Student: The target is a bacterial GIY-YIG domain-containing protein, with this sequence: MRLTDTQTATVYQLDILLTAEARITVGRLGEFLFPAGRYVYTGSARRKLDARIRRHLSRNKKLRWHIDYLLMVGAAEVVGVRLFEDGECAVNQATEGIVVAPGFGASDCRRGCGSHLKFSGHWHQF

The starting binder is a nanobody: EVQLLESGGGEVQPGGSLRLSCAASGFILGTVRMSWYRQAPGKQREWVSVIWEDGSTGYAESVKGRFTISRDNAKNTLYLQMSSLRAEDTAVYYCTSLNLLDSTNLEIRKYWGQGTLVTVKP

Computed backbone of the complex, before any changes:
């Protein structure tokens, strides 16, 4: 997947590496065990996509979205970003992986995605 | 060009202490997330500790209470103070940074130092 012009894309994926297993309470969604490994999160921003990405990288933020709870874990890092012109649910449904936290990032989803966070492999790929 | 240069490794007896240093160049250290990782022979790299841009810190459970991450922004240097060292702490220790290189293209790059060896004698 290649980067596109950020001024036209509204959908993004965060590539996240979690280098230690973590038990995380994700807002009101529940508590889940997150295996160490690679995750892909699909989100969208209609405006100021670069500011949204900088917010994901920052510690200095109020916890607002499910993804915030994962990214505040010390062993979790955003290691890449991919941009898409397709819709958020379409991009997410085309993304392979296992759902470890049902409902994650899917509060506004009307397409039955189940989760906008996918676990794509255990961390031993270095 | 970003560079990370670790130093301070060596041999130590169990229960001993070492302080690792990581001199950073090519960016302002206090503006990014910095981490320590380690890799023991035959094992995967393991996250050890993190310091975020706001100065908050995190530790792997195996080192909590024994290791302290800190930084000196005036010297652009990251530290790992290690105490109560154990045989299982033997590893090459790596300093890392996670930088946003280009906000227009949203390029994120993780940089690694060359590592410094810590050996805790049996």
């Amino acid at each position: 997947m290649r980067l596109t012009d950020t001024q036209t894309a509204t959908v993004y994926q965060l590539d996240i590496l979690l280098t230690a297993e973590a038990r995380i309470t994700v807002g009101r969604l529940g508590e889940f065990l997150f295996p160490a490994g690679r995750y892909v999160y699909t989100g969208s921003a209609r405006r100021k996509l670069d500011a949204r990405i900088r917010r994901h990288l920052s510690r200095n933020k109020k916890l607002r979205w499910h993804i915030d709870y994962l990214l505040m874990v010390g062993a979790a890092e955003v290691v890449g970003v991919r941009l898409f012109e397709d819709g958020e649910c379409a991009v997410n449904q085309a993304t392979e992986g296992i759902v470890v936290a049902p409902g994650f990032g899917a509060s506004d989803c009307r397409r039955g995605c189940g989760s906008h966070l996918k676990f794509s492999g255990h961390w031993h790929q270095f | 060009e970003v560079q990370l240069l670790e130093s301070g490794g060596g041999e130590v007896q169990p229960g001993g202490s070492l302080r690792l240093s990581c001199a950073a160049s090519g960016f302002i250290l206090g503006t990014v997330r910095m981490s320590w990782y380690r890799q023991a022979p035959g094992k995967q790299r393991e996250w050890v500790s993190v310091i975020w841009e706001d100065g908050s810190t995190g530790y792997a459970e195996s080192v909590k209470g024994r290791f302290t991450i800190s930084r000196d922004n005036a010297k652009n240097t990251l530290y790992l103070q290690m105490s109560s060292l154990r045989a299982e702490d033997t590893a090459v220790y790596y300093c890392t940074s996670l930088n946003l290189l280009d906000s227009t293209n949203l390029e994120i790059r993780k940089y690694w130092g060359q590592g410094t060896l810590v050996t805790v004698k049996p």

How does it sit on the target?

Tutor: Numbering each chain sequentially, the binder's Arg33 in CDR1 hydrogen-bonds to the target backbone at Gly74 and Ala76. It also forms a salt bridge with target Glu77, as does binder Lys110. CDR2 meets the target loops around Arg59 and Gly74, while CDR3 lies against the target's helix around Ile53 and strand around Val79. Framework residues, including Tyr37 and Trp47, add contacts. All structures and binding effects here are computed, not measured, and may be mistaken.

Student: Is the Glu53→Thr variant going to bind the target worse?

Tutor: Yes, it is predicted to bind far worse. In CDR2, Glu53 hydrogen-bonds to target Ser58 and the backbone of target Arg59. Threonine is shorter and uncharged, so it probably cannot make those bonds, although the variant has no reliable placement to confirm this.

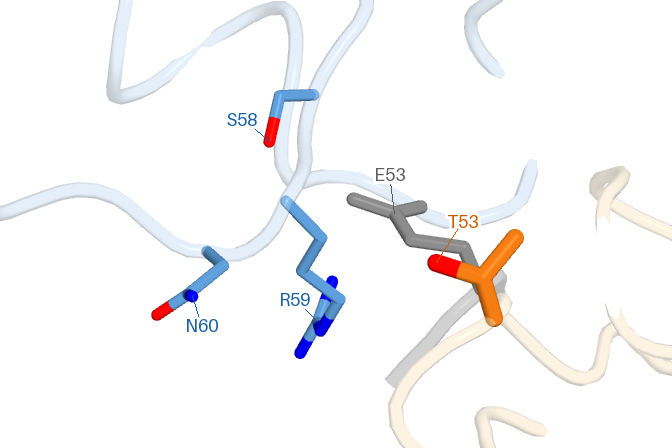
Glu53→Thr, with the old side chain in gray, the new one in orange, and target Ser58, Arg59 and Asn60 in blue. These views use one predicted model apiece and draw its polar contacts as dashes; a bond that most other predictions lack is treated as absent in the text.

Student: I'm worried Leu100→Glu might wreck binding. Should I be?

Tutor: Yes, binding is predicted to worsen sharply. Leu100 in CDR3 rests against target Arg54. Glutamate might seem a natural partner for arginine, but no convincing complex emerges. Perhaps this spot suits a nonpolar group lying along the arginine's hydrocarbon stem.

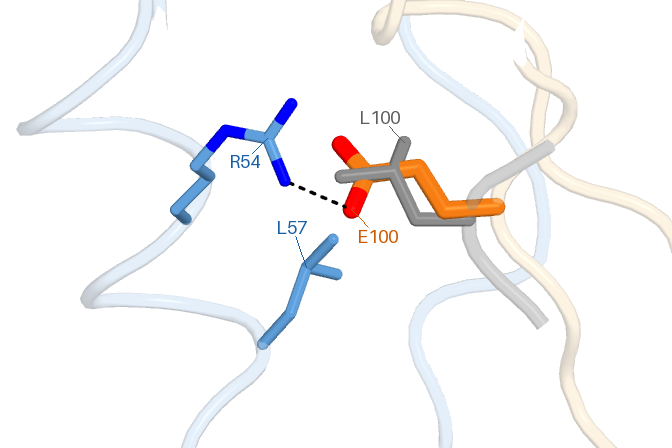
Leu100→Glu, shown with target Arg54 and Leu57.

Student: Should Leu98→Trp be considered a downgrade from the incumbent, our best design so far?

Tutor: Yes, a predicted downgrade. Leu98 in CDR3 touches target Glu77, and with tryptophan the binding arrangement becomes uncertain. The large ring may crowd the other binder residues gathered around that glutamate.

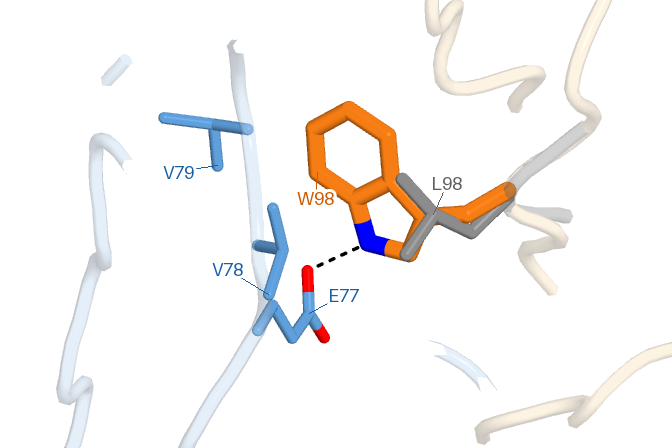
Leu98→Trp beside target Glu77, Val78 and Val79.

Student: Would Trp52→Ile be expected to raise or lower binding?

Tutor: Lower it greatly, most likely. Trp52 in CDR2 spreads across target Arg59, Val73 and Gly74, whereas the variant cannot be placed with confidence. A compact, branched side chain presumably cannot span both target loops as the flat ring does.

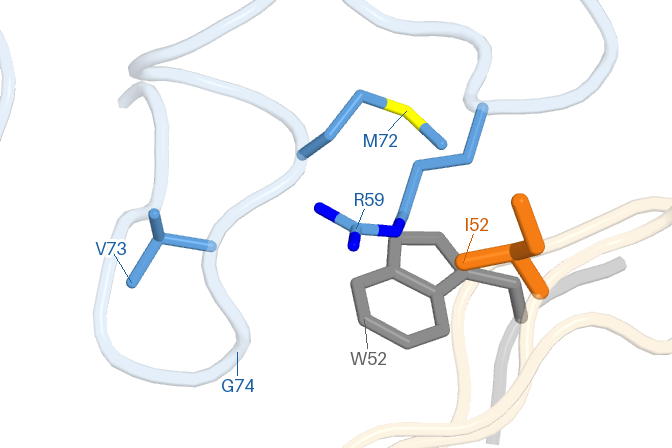
Trp52→Ile with target Arg59, Met72, Val73 and Gly74.

Student: Is Asp54→Glu going to bind worse?

Tutor: No, about equally in the predictions. Either residue at this CDR2 position leans on target Arg59. The charge is unchanged, and the extra length seems to add nothing. The starting design remains the incumbent.

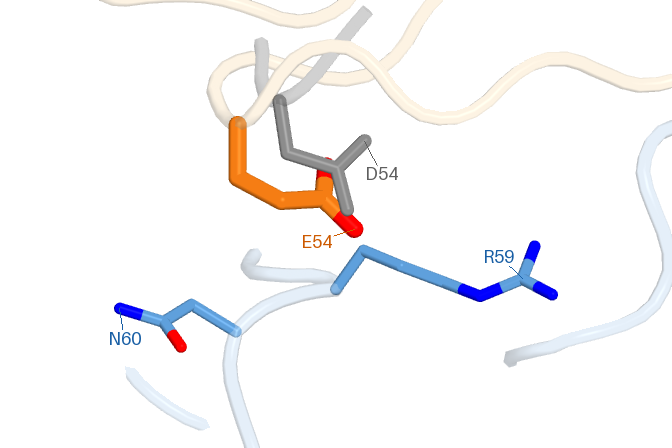
Asp54→Glu near target Arg59 and Asn60.

Student: Should I worry that Leu101→Ile might spoil binding?

Tutor: No, it is expected to enhance it, and this variant becomes the incumbent. Neither side chain at this CDR3 position keeps a steady contact with the target. Elsewhere, binder Trp47 gains a hydrogen bond to the backbone of target Gly74. However, binder Arg33 loses its packing and salt bridge with target Glu77, and binder Leu106 parts from target Asp50. The loop may settle differently, but the contacts do not clearly explain the gain.

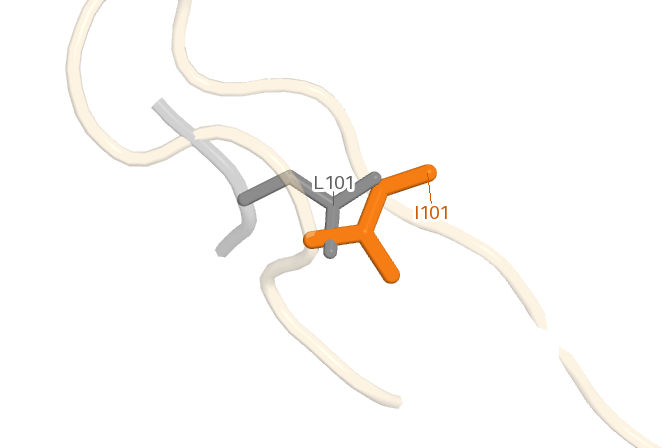
Leu101→Ile, with no target residue near enough to draw.

Student: Does Arg33→Ile count as a downgrade from this new incumbent?

Tutor: Yes, a severe one, as modelled. Even without its salt bridge, Arg33 still hydrogen-bonds to the target backbone at Gly74 and Ala76. Isoleucine's side chain cannot donate hydrogen bonds, which may be why the variant finds no dependable fit.

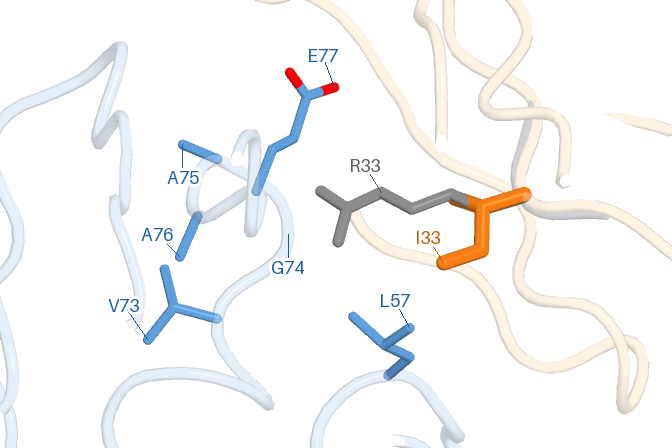
Arg33→Ile overlaid on the earlier design's pose, with target residues including Gly74, Ala76 and Glu77.

Student: Relative to the incumbent, would Trp52→His raise or lower binding?

Tutor: Lower it by a lot, the predictions say. The tryptophan's contacts with target Arg59, Val73 and Gly74 give way to an uncertain complex. Histidine is aromatic but smaller and more polar. Together with the isoleucine result, this suggests that the breadth of tryptophan's surface matters.

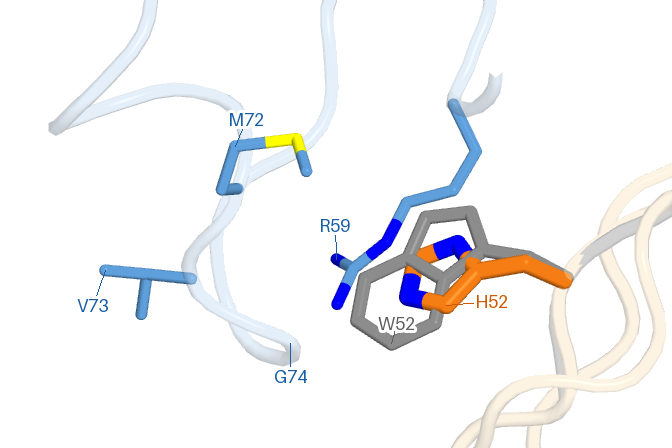
Trp52→His overlaid on the earlier design's pose, with target Arg59, Met72, Val73 and Gly74.

Student: Will the Ser103→Glu variant bind worse?

Tutor: No, its computed binding is about the same, so the serine stays. This CDR3 position hydrogen-bonds through its backbone to target Arg54 in both designs. Glutamate adds packing and a salt bridge with that arginine, but the cost of pulling charged groups away from water may cancel the benefit.

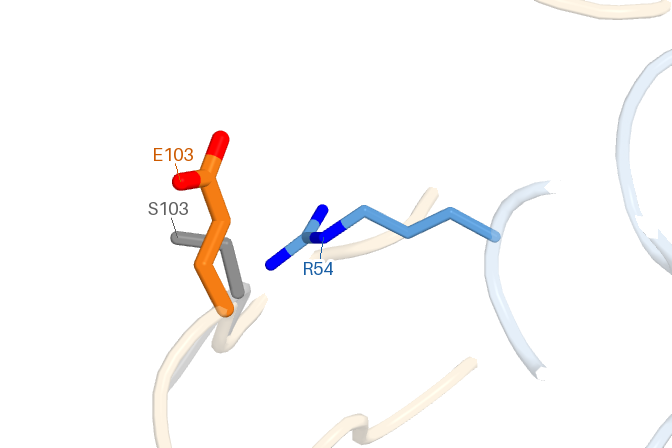
Ser103→Glu alongside target Arg54.

Student: I'm concerned Leu106→Ile could hurt binding. Should I be?

Tutor: Yes, binding is predicted to worsen. Leu106 in CDR3 sits against target Met1, Ile53 and Arg54. Isoleucine keeps target Ile53 but trades the others for Asp50 and Val81. Binder Leu100 gains contact with target Arg54, yet binder Tyr37 loses a hydrogen bond to target Thr19, and binder Leu98 and Ile108 lose touch with target Glu77 and Val78, respectively. Branching closer to the backbone may shift how the whole nanobody sits.

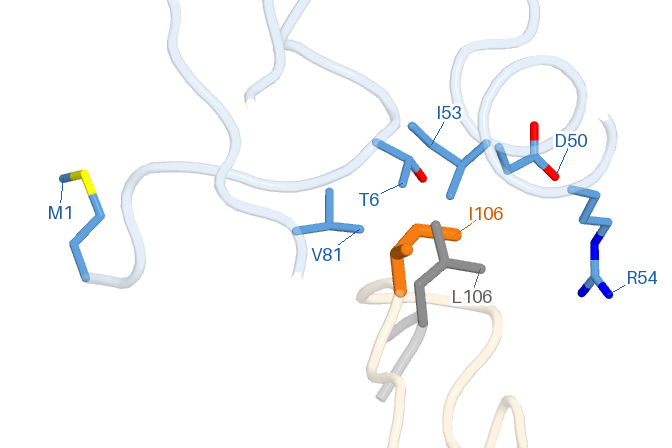
Leu106→Ile among target Met1, Thr6, Asp50, Ile53, Arg54 and Val81.

Student: Should we regard Leu106→Val as a downgrade?

Tutor: Yes, a large predicted downgrade. Where leucine reaches target Met1, Ile53 and Arg54, valine yields no trustworthy arrangement. It branches like isoleucine and is shorter, so it probably leaves this patch poorly filled.

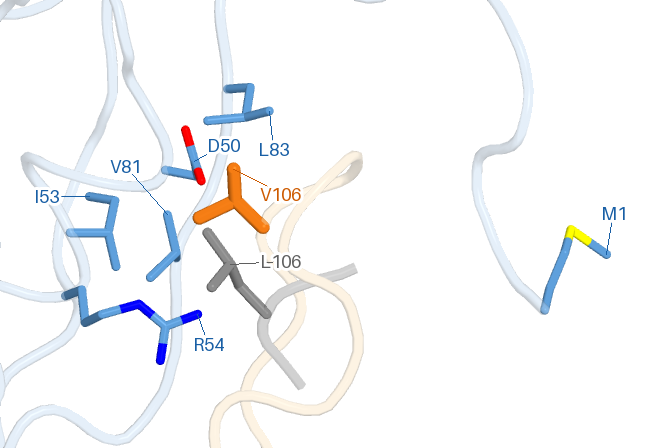
Leu106→Val with target residues including Ile53, Arg54, Val81 and Leu83.

Student: Would you expect Ser56→Thr to raise or lower binding?

Tutor: Neither; predicted binding is essentially unchanged, and the mutation is not kept. Both residues at this CDR2 position hydrogen-bond to target Arg59. Each carries a hydroxyl, and threonine's added methyl appears to matter little.

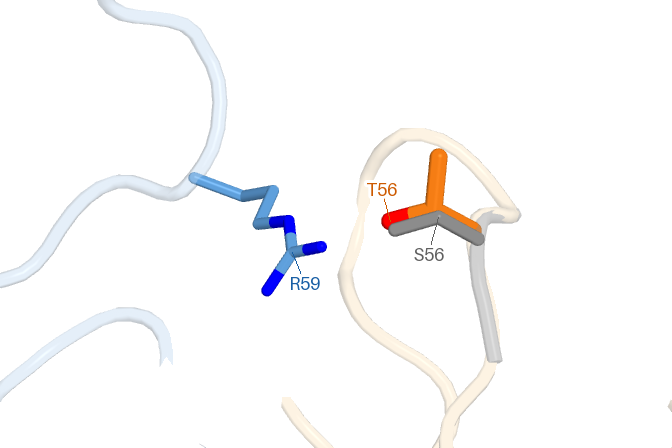
Ser56→Thr next to target Arg59.

Student: Is the Leu106→Phe variant going to bind worse?

Tutor: No, it is predicted to bind far better, and it becomes the incumbent, with Ile101 retained. Phenylalanine keeps leucine's contacts with target Ile53 and Arg54, gives up Met1, and adds Thr6, Asp50 and Val81. The broad ring seems to fill the space between the target's helix and strand more completely. That apparently outweighs a lost hydrogen bond between the backbone of binder Arg45 and target Trp123.

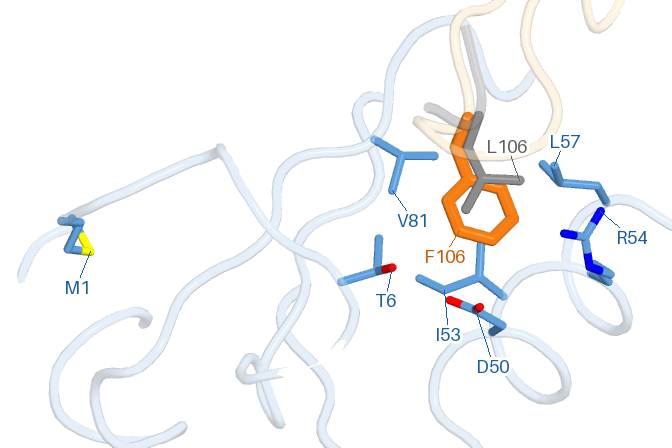
Leu106→Phe among target residues including Thr6, Asp50, Ile53, Arg54 and Val81.

Student: Is there reason to fear that Phe106→Lys might wreck binding?

Tutor: Yes, a steep drop is predicted. The ring's spread of contacts is replaced by no well-defined complex. Lysine could in principle pair with target Asp50, but it would probably bring a charge against the target's nonpolar Ile53 and Val81, and close to its positive Arg54.

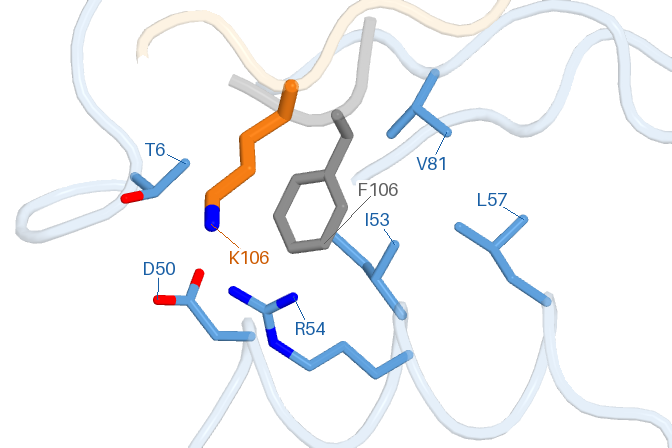
Phe106→Lys overlaid on the earlier design's pose, with target residues including Asp50, Ile53, Arg54 and Val81.

Student: Should Asp54→Asn be considered a downgrade from the incumbent?

Tutor: No, a predicted upgrade, and it is kept. Asparagine still rests against target Arg59 and adds a hydrogen bond to target Asn60. Its amide can donate hydrogen bonds as well as accept them, which may explain why it helps where glutamate makes no difference.

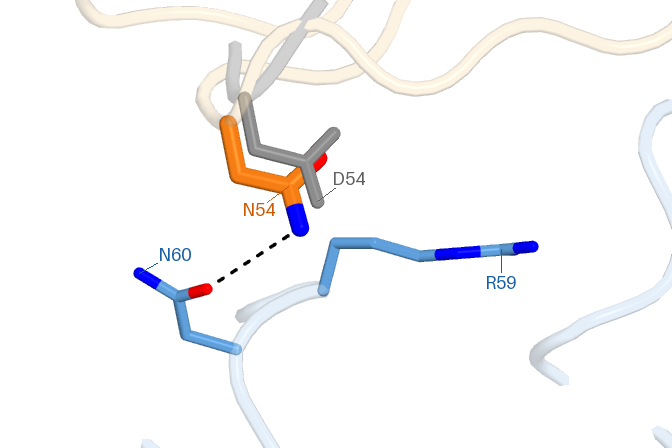
Asp54→Asn near target Arg59 and Asn60.

Student: Which design comes out best overall?

Tutor: The one carrying Asp54→Asn + Leu101→Ile + Leu106→Phe, which is predicted to bind far better than the start. Its sequence is: EVQLLESGGGEVQPGGSLRLSCAASGFILGTVRMSWYRQAPGKQREWVSVIWENGSTGYAESVKGRFTISRDNAKNTLYLQMSSLRAEDTAVYYCTSLNLIDSTNFEIRKYWGQGTLVTVKP

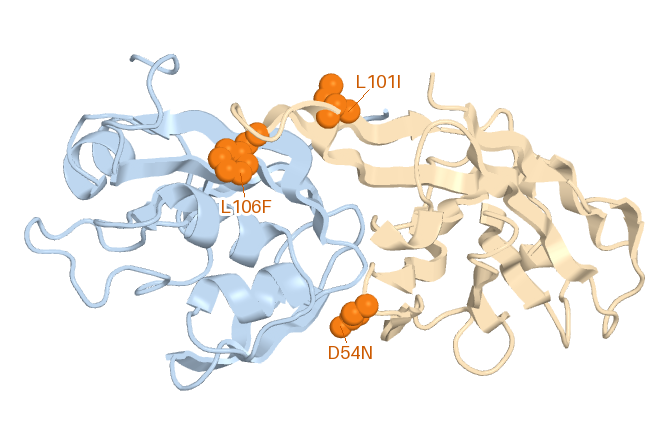
The whole final complex, with the target in pale blue, the binder in pale orange, and side chains that differ from the start as orange spheres.

Student: So what does this target want from a binder?

Tutor: The predictions favor a large nonpolar ring at binder position 106, against target Ile53, Arg54 and Val81. They favor tryptophan at 52 to span the target loops, arginine at 33 to bond with the target backbone, and glutamate at 53 to reach target Ser58 and Arg59. At binder position 54, asparagine is preferred to either acid. Leucine beats the alternative tried at each of 98 and 100, and isoleucine helps at 101 for unclear reasons. Binder Tyr37, Trp47, Ile108 and Lys110 also line the interface, though no variant tests them.

The predictions argue against shrinking Trp52, swapping the long charged side chains at 33 and 53 for short branched ones, adding bulk at 98, or placing an acid at 100. At 106 they disfavor a positive charge or branching next to the backbone. Threonine at 56 and glutamate at 103 are tolerated without gain, so even a new salt bridge need not improve predicted binding.